The target is an AsnC family protein from Paracoccus, possibly a single domain of it: MRPVFVQFRCVPGQTYAVADAIYEREIVSELYSTSGDYDLMAKVYIPEDEDVGHYLSENLFGIDGIMRTLTTMTFKAF

The starting binder is a nanobody, numbered sequentially along its chain: QVQLQESGGGLVQAGGSLRLSCAASGSISSLLGMDWDRQAPGKQRELVATIFKSGGTYYADSVKGRFTISRDNAKNTVYLQMNSLKPEDTAVYYCNADIIGGDFSSEEYWGQGTQVTVSS

Structure prediction before any mutation:
């Protein structure tokens, strides 16, 4: 099983509220606040029978306060 | 492909009102949200207001209580109602849309901007 990493840029002053909303969806294995152009990074294991785009959209991308996302697919764990 | 067209800018006296429109055409099925940004001469572009897919909103502190963002889903159009305008609101106002692309990351689309000038 390979994780997907999703970074989020949030509206100013709402990063922790967005993080709480992401965490409450109970689909992220790890969630961090980060420096740089994005505010949050989530590690998400997508169920084998789910479409990646559909799963992320239904669970994460509808959360208010998210302005931008960057999704990084993975291929091999070392 | 998404195309955005702003309208409604112009010259207005301080204390006056304007309503900006941003019409979106093309595919918006994966929309995260739409924003209004502004850029005054010699200043950095700043976020003014956001409306999310759910209808939730965000406003910059400098415009809270004076500006209202709204959306007409039937027309794929976002509005910015600007009341109690101040000379400090003088800027080019840009509409922006954030759309989830095929790599499941967001892509930004920008309009060409509309000038708002508030005279004292």
């Amino acid at each position: 099983m390979r994780p997907v990493f999703v970074q989020f840029r949030c509206v100013p002053g709402q990063t922790y509220a967005v993080a709480d909303a992401i965490y409450e969806r109970e689909i992220v294995s790890e969630l961090y606040s980060t420096s740089g152009d994005y505010d949050l990074m989530a590690k998400v294991y997508i169920p084998e029978d789910e479409d990646v785009g559909h799963y992320l959209s239904e669970n994460l991308f509808g959360i208010d306060g998210i302005m931008r996302t960057l999704t990084t697919m993975t291929f091999k764990a070392f | 492909q998404v195309q955005l067209q702003e309208s409604g800018g112009g010259l207005v006296q301080a204390g006056g009102s304007l309503r900006l429109s941003c019409a979106a055409s093309g595919s918006i099925s994966s929309l995260l949200g739409m924003d209004w940004d502004r850029q005054a001469p010699g200043k950095q572009r700043e976020l003014v207001a956001t409306i999310f897919k759910s209808g939730g909103t965000y406003y910059a502190d400098s415009v809270k209580g004076r500006f209202t963002i709204s959306r007409d889903n039937a027309k794929n159009t976002v509005y910015l109602q600007m009341n109690s305008l101040k000379p400090e609101d003088t800027a080019v106002y840009y509409c922006n849309a954030d759309i989830i692309g095929g790599d499941f990351s967001s892509e930004e689309y920008w309009g060409q901007g509309t000038q708002v000038t508030v005279s004292s």

All structures and effects described here are computed predictions of the interface, and none was measured.

## Design 1: S106Y

S106Y, in the binder's CDR3, was predicted to diminish binding sharply. Serine had hydrogen bonded with target strand residue T69, partly backbone to backbone. With tyrosine, the model could not place the binder reliably, perhaps because the ring crowded that close pairing. The starting design remained the baseline.

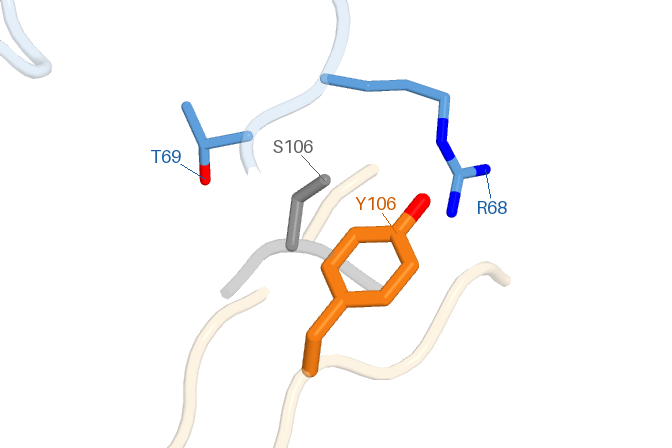
S106Y laid onto the starting pose near target R68 and T69, with the old side chain gray, the new one orange and target residues blue. Here and below, any dashes link polar atoms that lie close in one sampled model; the text follows the consensus of the predictions, so the two can differ.

## Design 2: D98A and S106D

Predicted binding was reduced by the CDR3 mutations D98A and S106D. A98 rested against target R68, and binder D35 gained a salt bridge to that arginine. However, D106 kept only part of serine's hydrogen bonding with target T69, and binder S105 lost its hold on target L70 and T71. The looser strand pairing may have outweighed the gains, and neither mutation was kept.

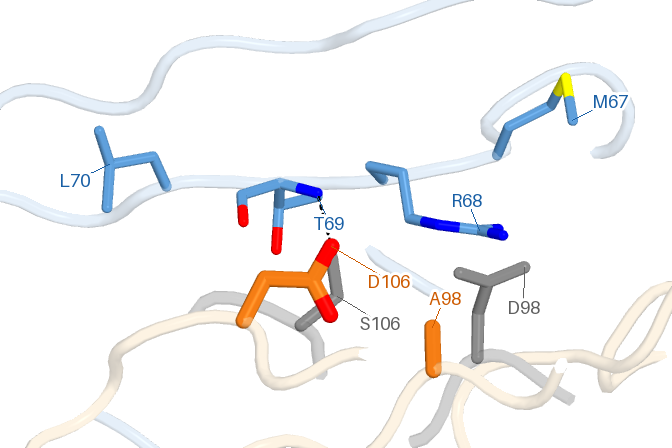
S106D and D98A beside target M67, R68, T69 and L70.

## Design 3: L32Y and T50D

Combining L32Y in CDR1 with T50D in CDR2 had a strongly negative predicted effect. Y32 preserved leucine's contact with target F61 and added a hydrogen bond to its backbone. D50, like threonine, only grazed target V11 and M67. A charge beside those nonpolar residues could be costly, though the contacts showed no clear cause. The baseline stood.

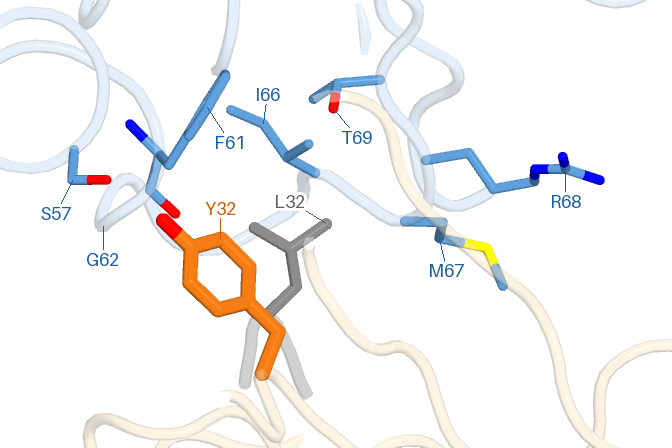
L32Y near target F61, G62, I66 and R68.

## Design 4: D98N and E108I

With D98N and E108I in CDR3, predicted binding was essentially unchanged. Residue 98 stayed at the fringe of target M67 and R68. I108 still lay against R68 but could not form glutamate's salt bridge, suggesting that this charge pair was dispensable. The pair was not adopted.

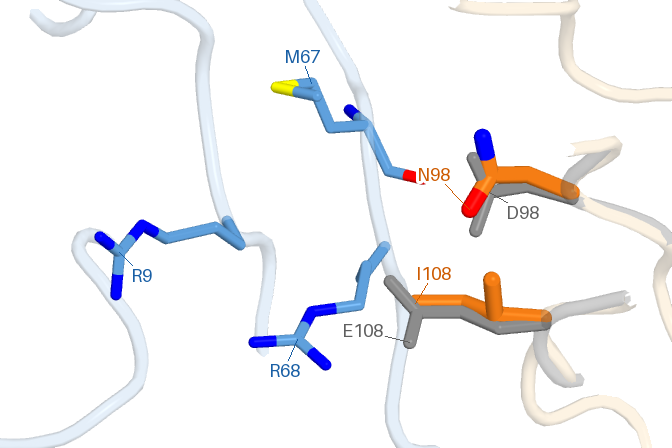
E108I and D98N with target R9, M67 and R68.

## Design 5: D35S and F104I

The binder carrying D35S in CDR1 and F104I in CDR3 was predicted to bind more weakly. Residue 35 had little contact with target M67 either way. I104 retained phenylalanine's contacts with target V52 and T71, but traded G53 for M73. A branched side chain may fill that surface less well than a ring, although D35S could also have contributed. Both were dropped.

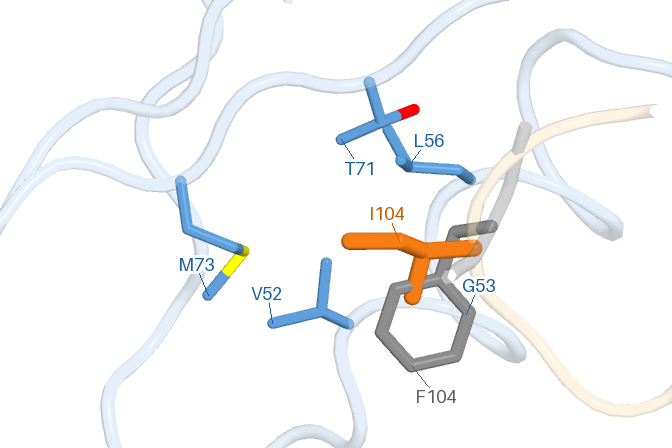
F104I among target V52, G53, L56, T71 and M73.

## Design 6: D35S and G56D

D35S together with G56D in CDR2 made binding less likely, by the model. S35 again only brushed target M67. Replacing glycine with aspartate put a negative charge against target D64, so repulsion was a plausible cause, though D35S was never tested alone. The baseline did not change.

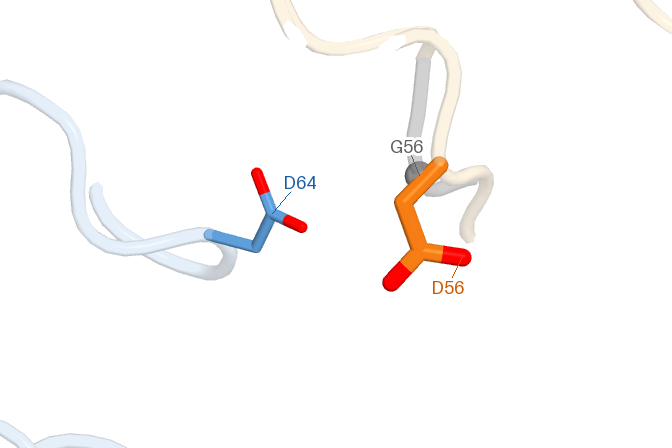
G56D next to target D64.

## Design 7: F52I and S105R

Predicted binding fell steeply with F52I in CDR2 and S105R in CDR3. Binder F52 had covered target V11, D64 and G65, while S105 had touched L70 and hydrogen bonded to the T71 backbone. The variant had no dependable modelled position, so the loss could not be traced to either site. It was set aside.

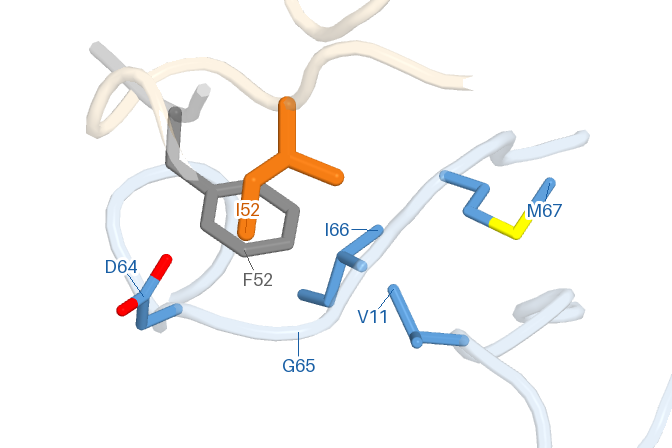
F52I with target V11, D64, G65, I66 and M67.

## Design 8: D103Q

On its own, the CDR3 mutation D103Q was predicted to diminish binding. Aspartate and glutamine both made only glancing contact with target T71, leaving the result unexplained by the interface. The starting design was still the baseline.

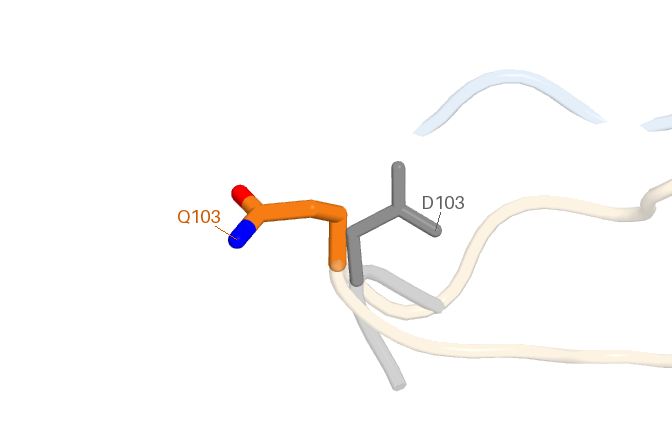
D103Q, with no target residue close enough to be drawn.

## Design 9: G33V and D98N

G33V in CDR1, paired with D98N, improved predicted binding. Glycine had made no consistent contact, whereas valine settled against target M67, a good match of nonpolar side chains. N98 remained peripheral, and binder E108 lost its salt bridge to target R68. The valine contact was the more visible explanation, but the mutations were not separated. This design became the baseline.

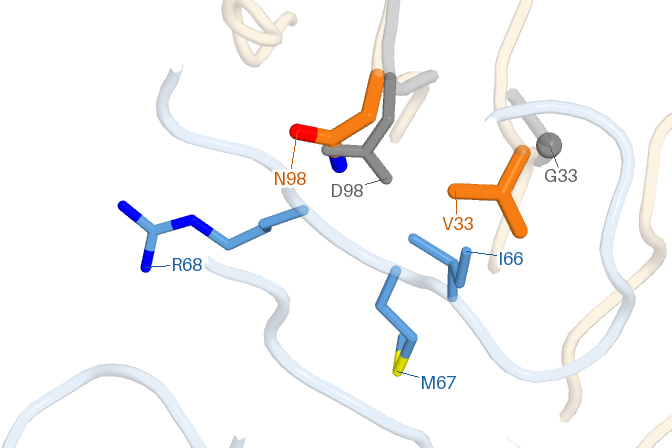
D98N and G33V beside target I66, M67 and R68.

## Design 10: T50A

Adding T50A in CDR2 was predicted to boost binding. Threonine had hardly reached target V11 and M67, yet the smaller alanine made contact with M67, as now did binder D35 and F52. Trimming the side chain and removing its hydroxyl probably let the methionine nestle closer. T50A joined G33V and D98N in the baseline.

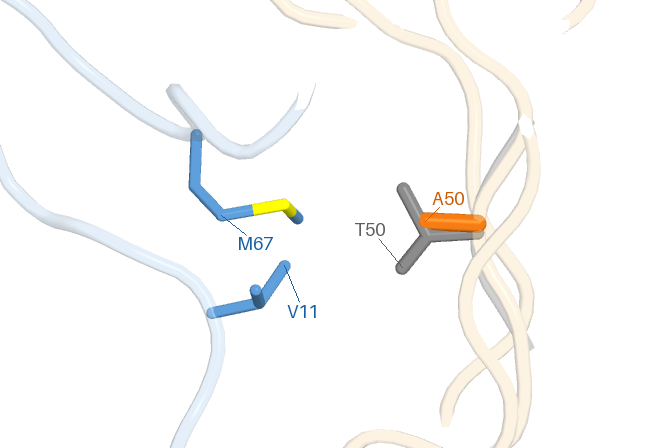
T50A near target V11 and M67.

## Design 11: L32I and A50T

L32I with the reversion A50T greatly reduced predicted binding. Binder L32 had by now spanned target F61, I66 and R68, but isoleucine reached only F61. Restoring threonine undid the M67 contacts of binder residues 35, 50 and 52. That mirrored design 10 and likely explained part of the loss, with isoleucine's shorter reach possibly adding to it. The baseline kept L32 and A50.

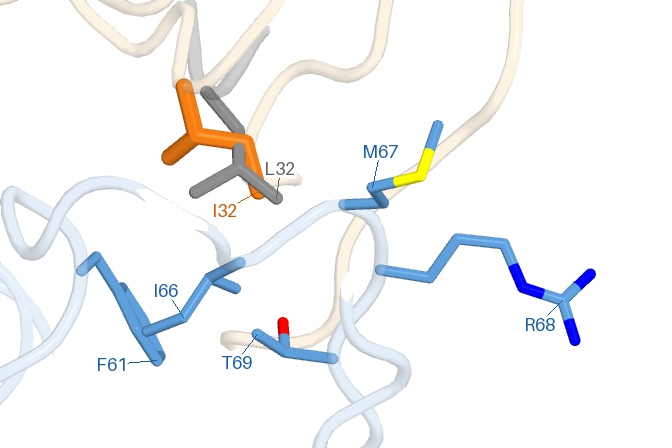
L32I with target F61, I66, M67, R68 and T69.

## Design 12: I100N

The predicted effect of I100N in CDR3 was negative. Asparagine still touched target F61 and added a hydrogen bond to T69, while binder F104 gained backbone pairing with T71. These additions apparently did not make up for placing a polar amide against an aromatic ring, where isoleucine had offered a hydrophobic surface. I100 stayed.

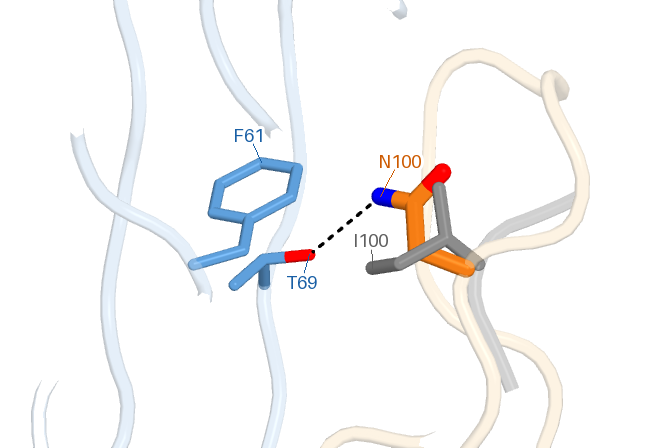
I100N beside target F61 and T69.

## Design 13: F104L and S106Y

With F104L and S106Y in CDR3, the binder was predicted to bind far more weakly. L104 kept target V52 and G53 but lost T71. Y106 gave up serine's hydrogen bonds with target T69 and lay against F61 instead, while binder L32 lost I66 and R68. As in design 1, tyrosine seemed incompatible with the strand pairing, though leucine may have shared the blame. The baseline held.

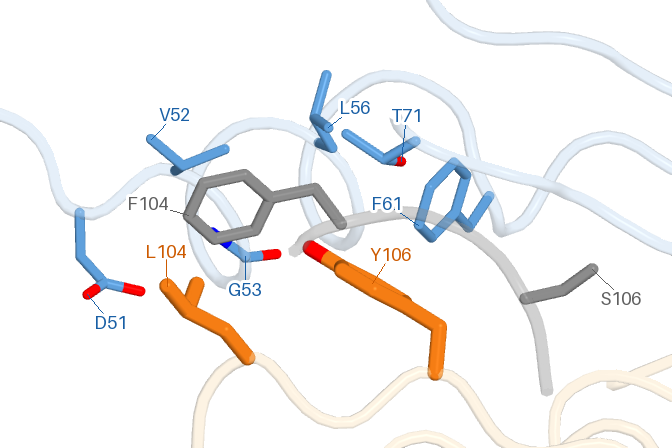
F104L and S106Y, with the old binder laid onto the new pose, near target V52, G53, F61 and T71.

## Design 14: V33A and E107R

V33A in CDR1 and E107R in CDR3 lowered the modelled likelihood of binding. Alanine lost valine's contact with target M67 and merely skimmed I66. Residue 107 had no lasting contact in either form, though binder E108 regained its salt bridge to target R68. The result fitted a need for some nonpolar bulk at 33, without excluding an effect of the charge reversal. Neither was carried forward.

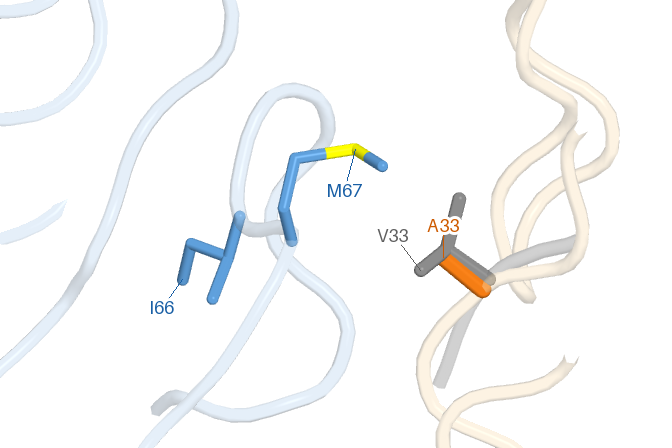
V33A near target I66 and M67.

## Design 15: G56K and F104Q

A large drop in predicted binding followed G56K in CDR2 and F104Q in CDR3. K56 touched target D64 without forming a salt bridge. Q104 kept the backbone hydrogen bond to target T71 but lost V52. Removing the hydrophobic ring may have hurt, as may replacing a flexible loop glycine. The design 10 baseline remained.

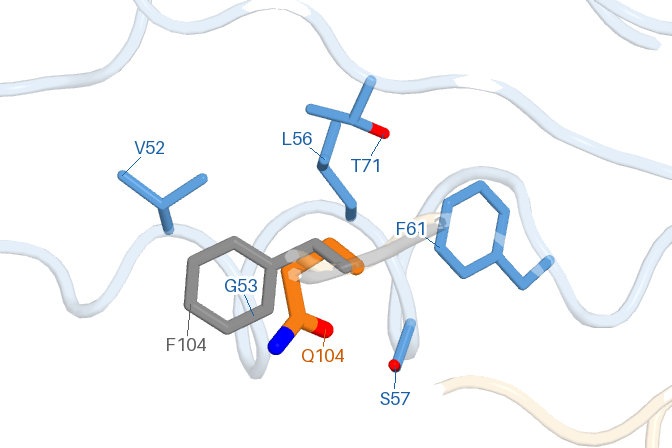
F104Q among target V52, G53, L56, S57, F61 and T71.

## Design 16: K53G and G101R

The binder with K53G in CDR2 and G101R in CDR3 was predicted to bind more tightly. Neither position consistently touched the target before or after, so the effect was presumably indirect, perhaps through loop shape. Binder F104 moved from target V52 and G53 toward V6, and L32 left target F61. Binder N98 and D103 gained hydrogen bonds with target M67 and T71, respectively. Both mutations entered the baseline.

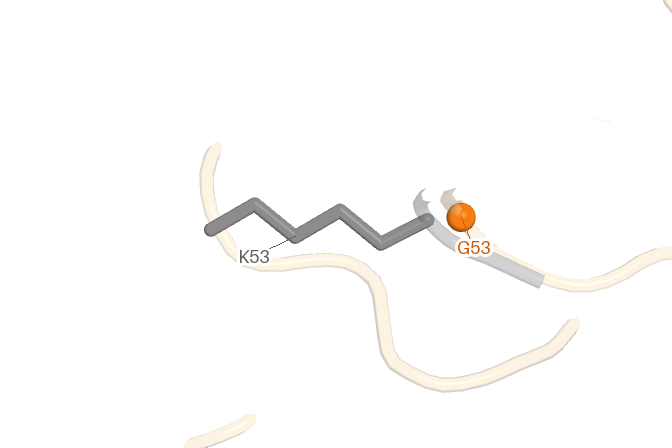
K53G, with no target residue close enough to be drawn.

## What this target wants

Design 16 was the best overall. Carrying G33V, T50A, K53G, D98N and G101R, it had a confidently modelled interface and much better predicted binding than the start.

Its sequence was: QVQLQESGGGLVQAGGSLRLSCAASGSISSLLVMDWDRQAPGKQRELVAAIFGSGGTYYADSVKGRFTISRDNAKNTVYLQMNSLKPEDTAVYYCNANIIRGDFSSEEYWGQGTQVTVSS

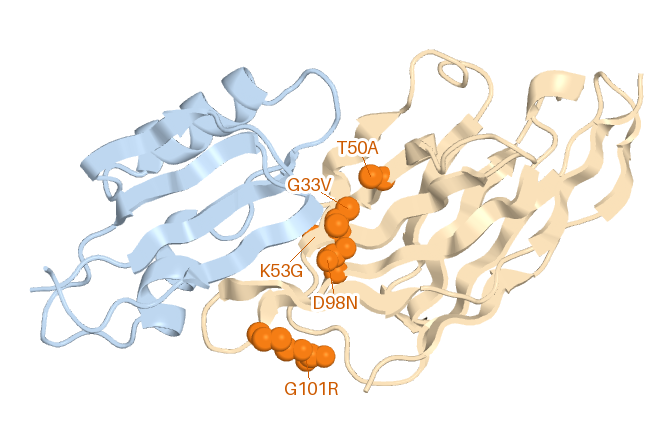
The final complex, with the target pale blue, the binder pale orange and side chains that differ from the start as orange spheres.

The predictions favored a close, largely nonpolar fit around target M67. Binder V33, D35, L47, A50 and F52 surrounded it, and N98 hydrogen bonded to its backbone. Alanine at 50 had the most direct support, while valine at 33 was favored in combination. Nearby, binder L32 met target I66 and R68, F52 and Y58 covered V11, and S54 hydrogen bonded to D64.

They also favored a CDR3 running along target T69 to T71, with small serines at binder 105 and 106 and hydrophobic side chains beside them. Binder I100 lay against target F61, and F104 finished against V6, L56, S57, L60 and T69. Every replacement of F104 fared worse, though always alongside another mutation.

The changes to avoid, by these predictions, were bulk or charge at binder 106, asparagine at 100, glutamine at 103 and, less certainly, charge at 50 or 56. A salt bridge to target R68 appeared optional, and extra hydrogen bonds did not reliably improve predicted binding.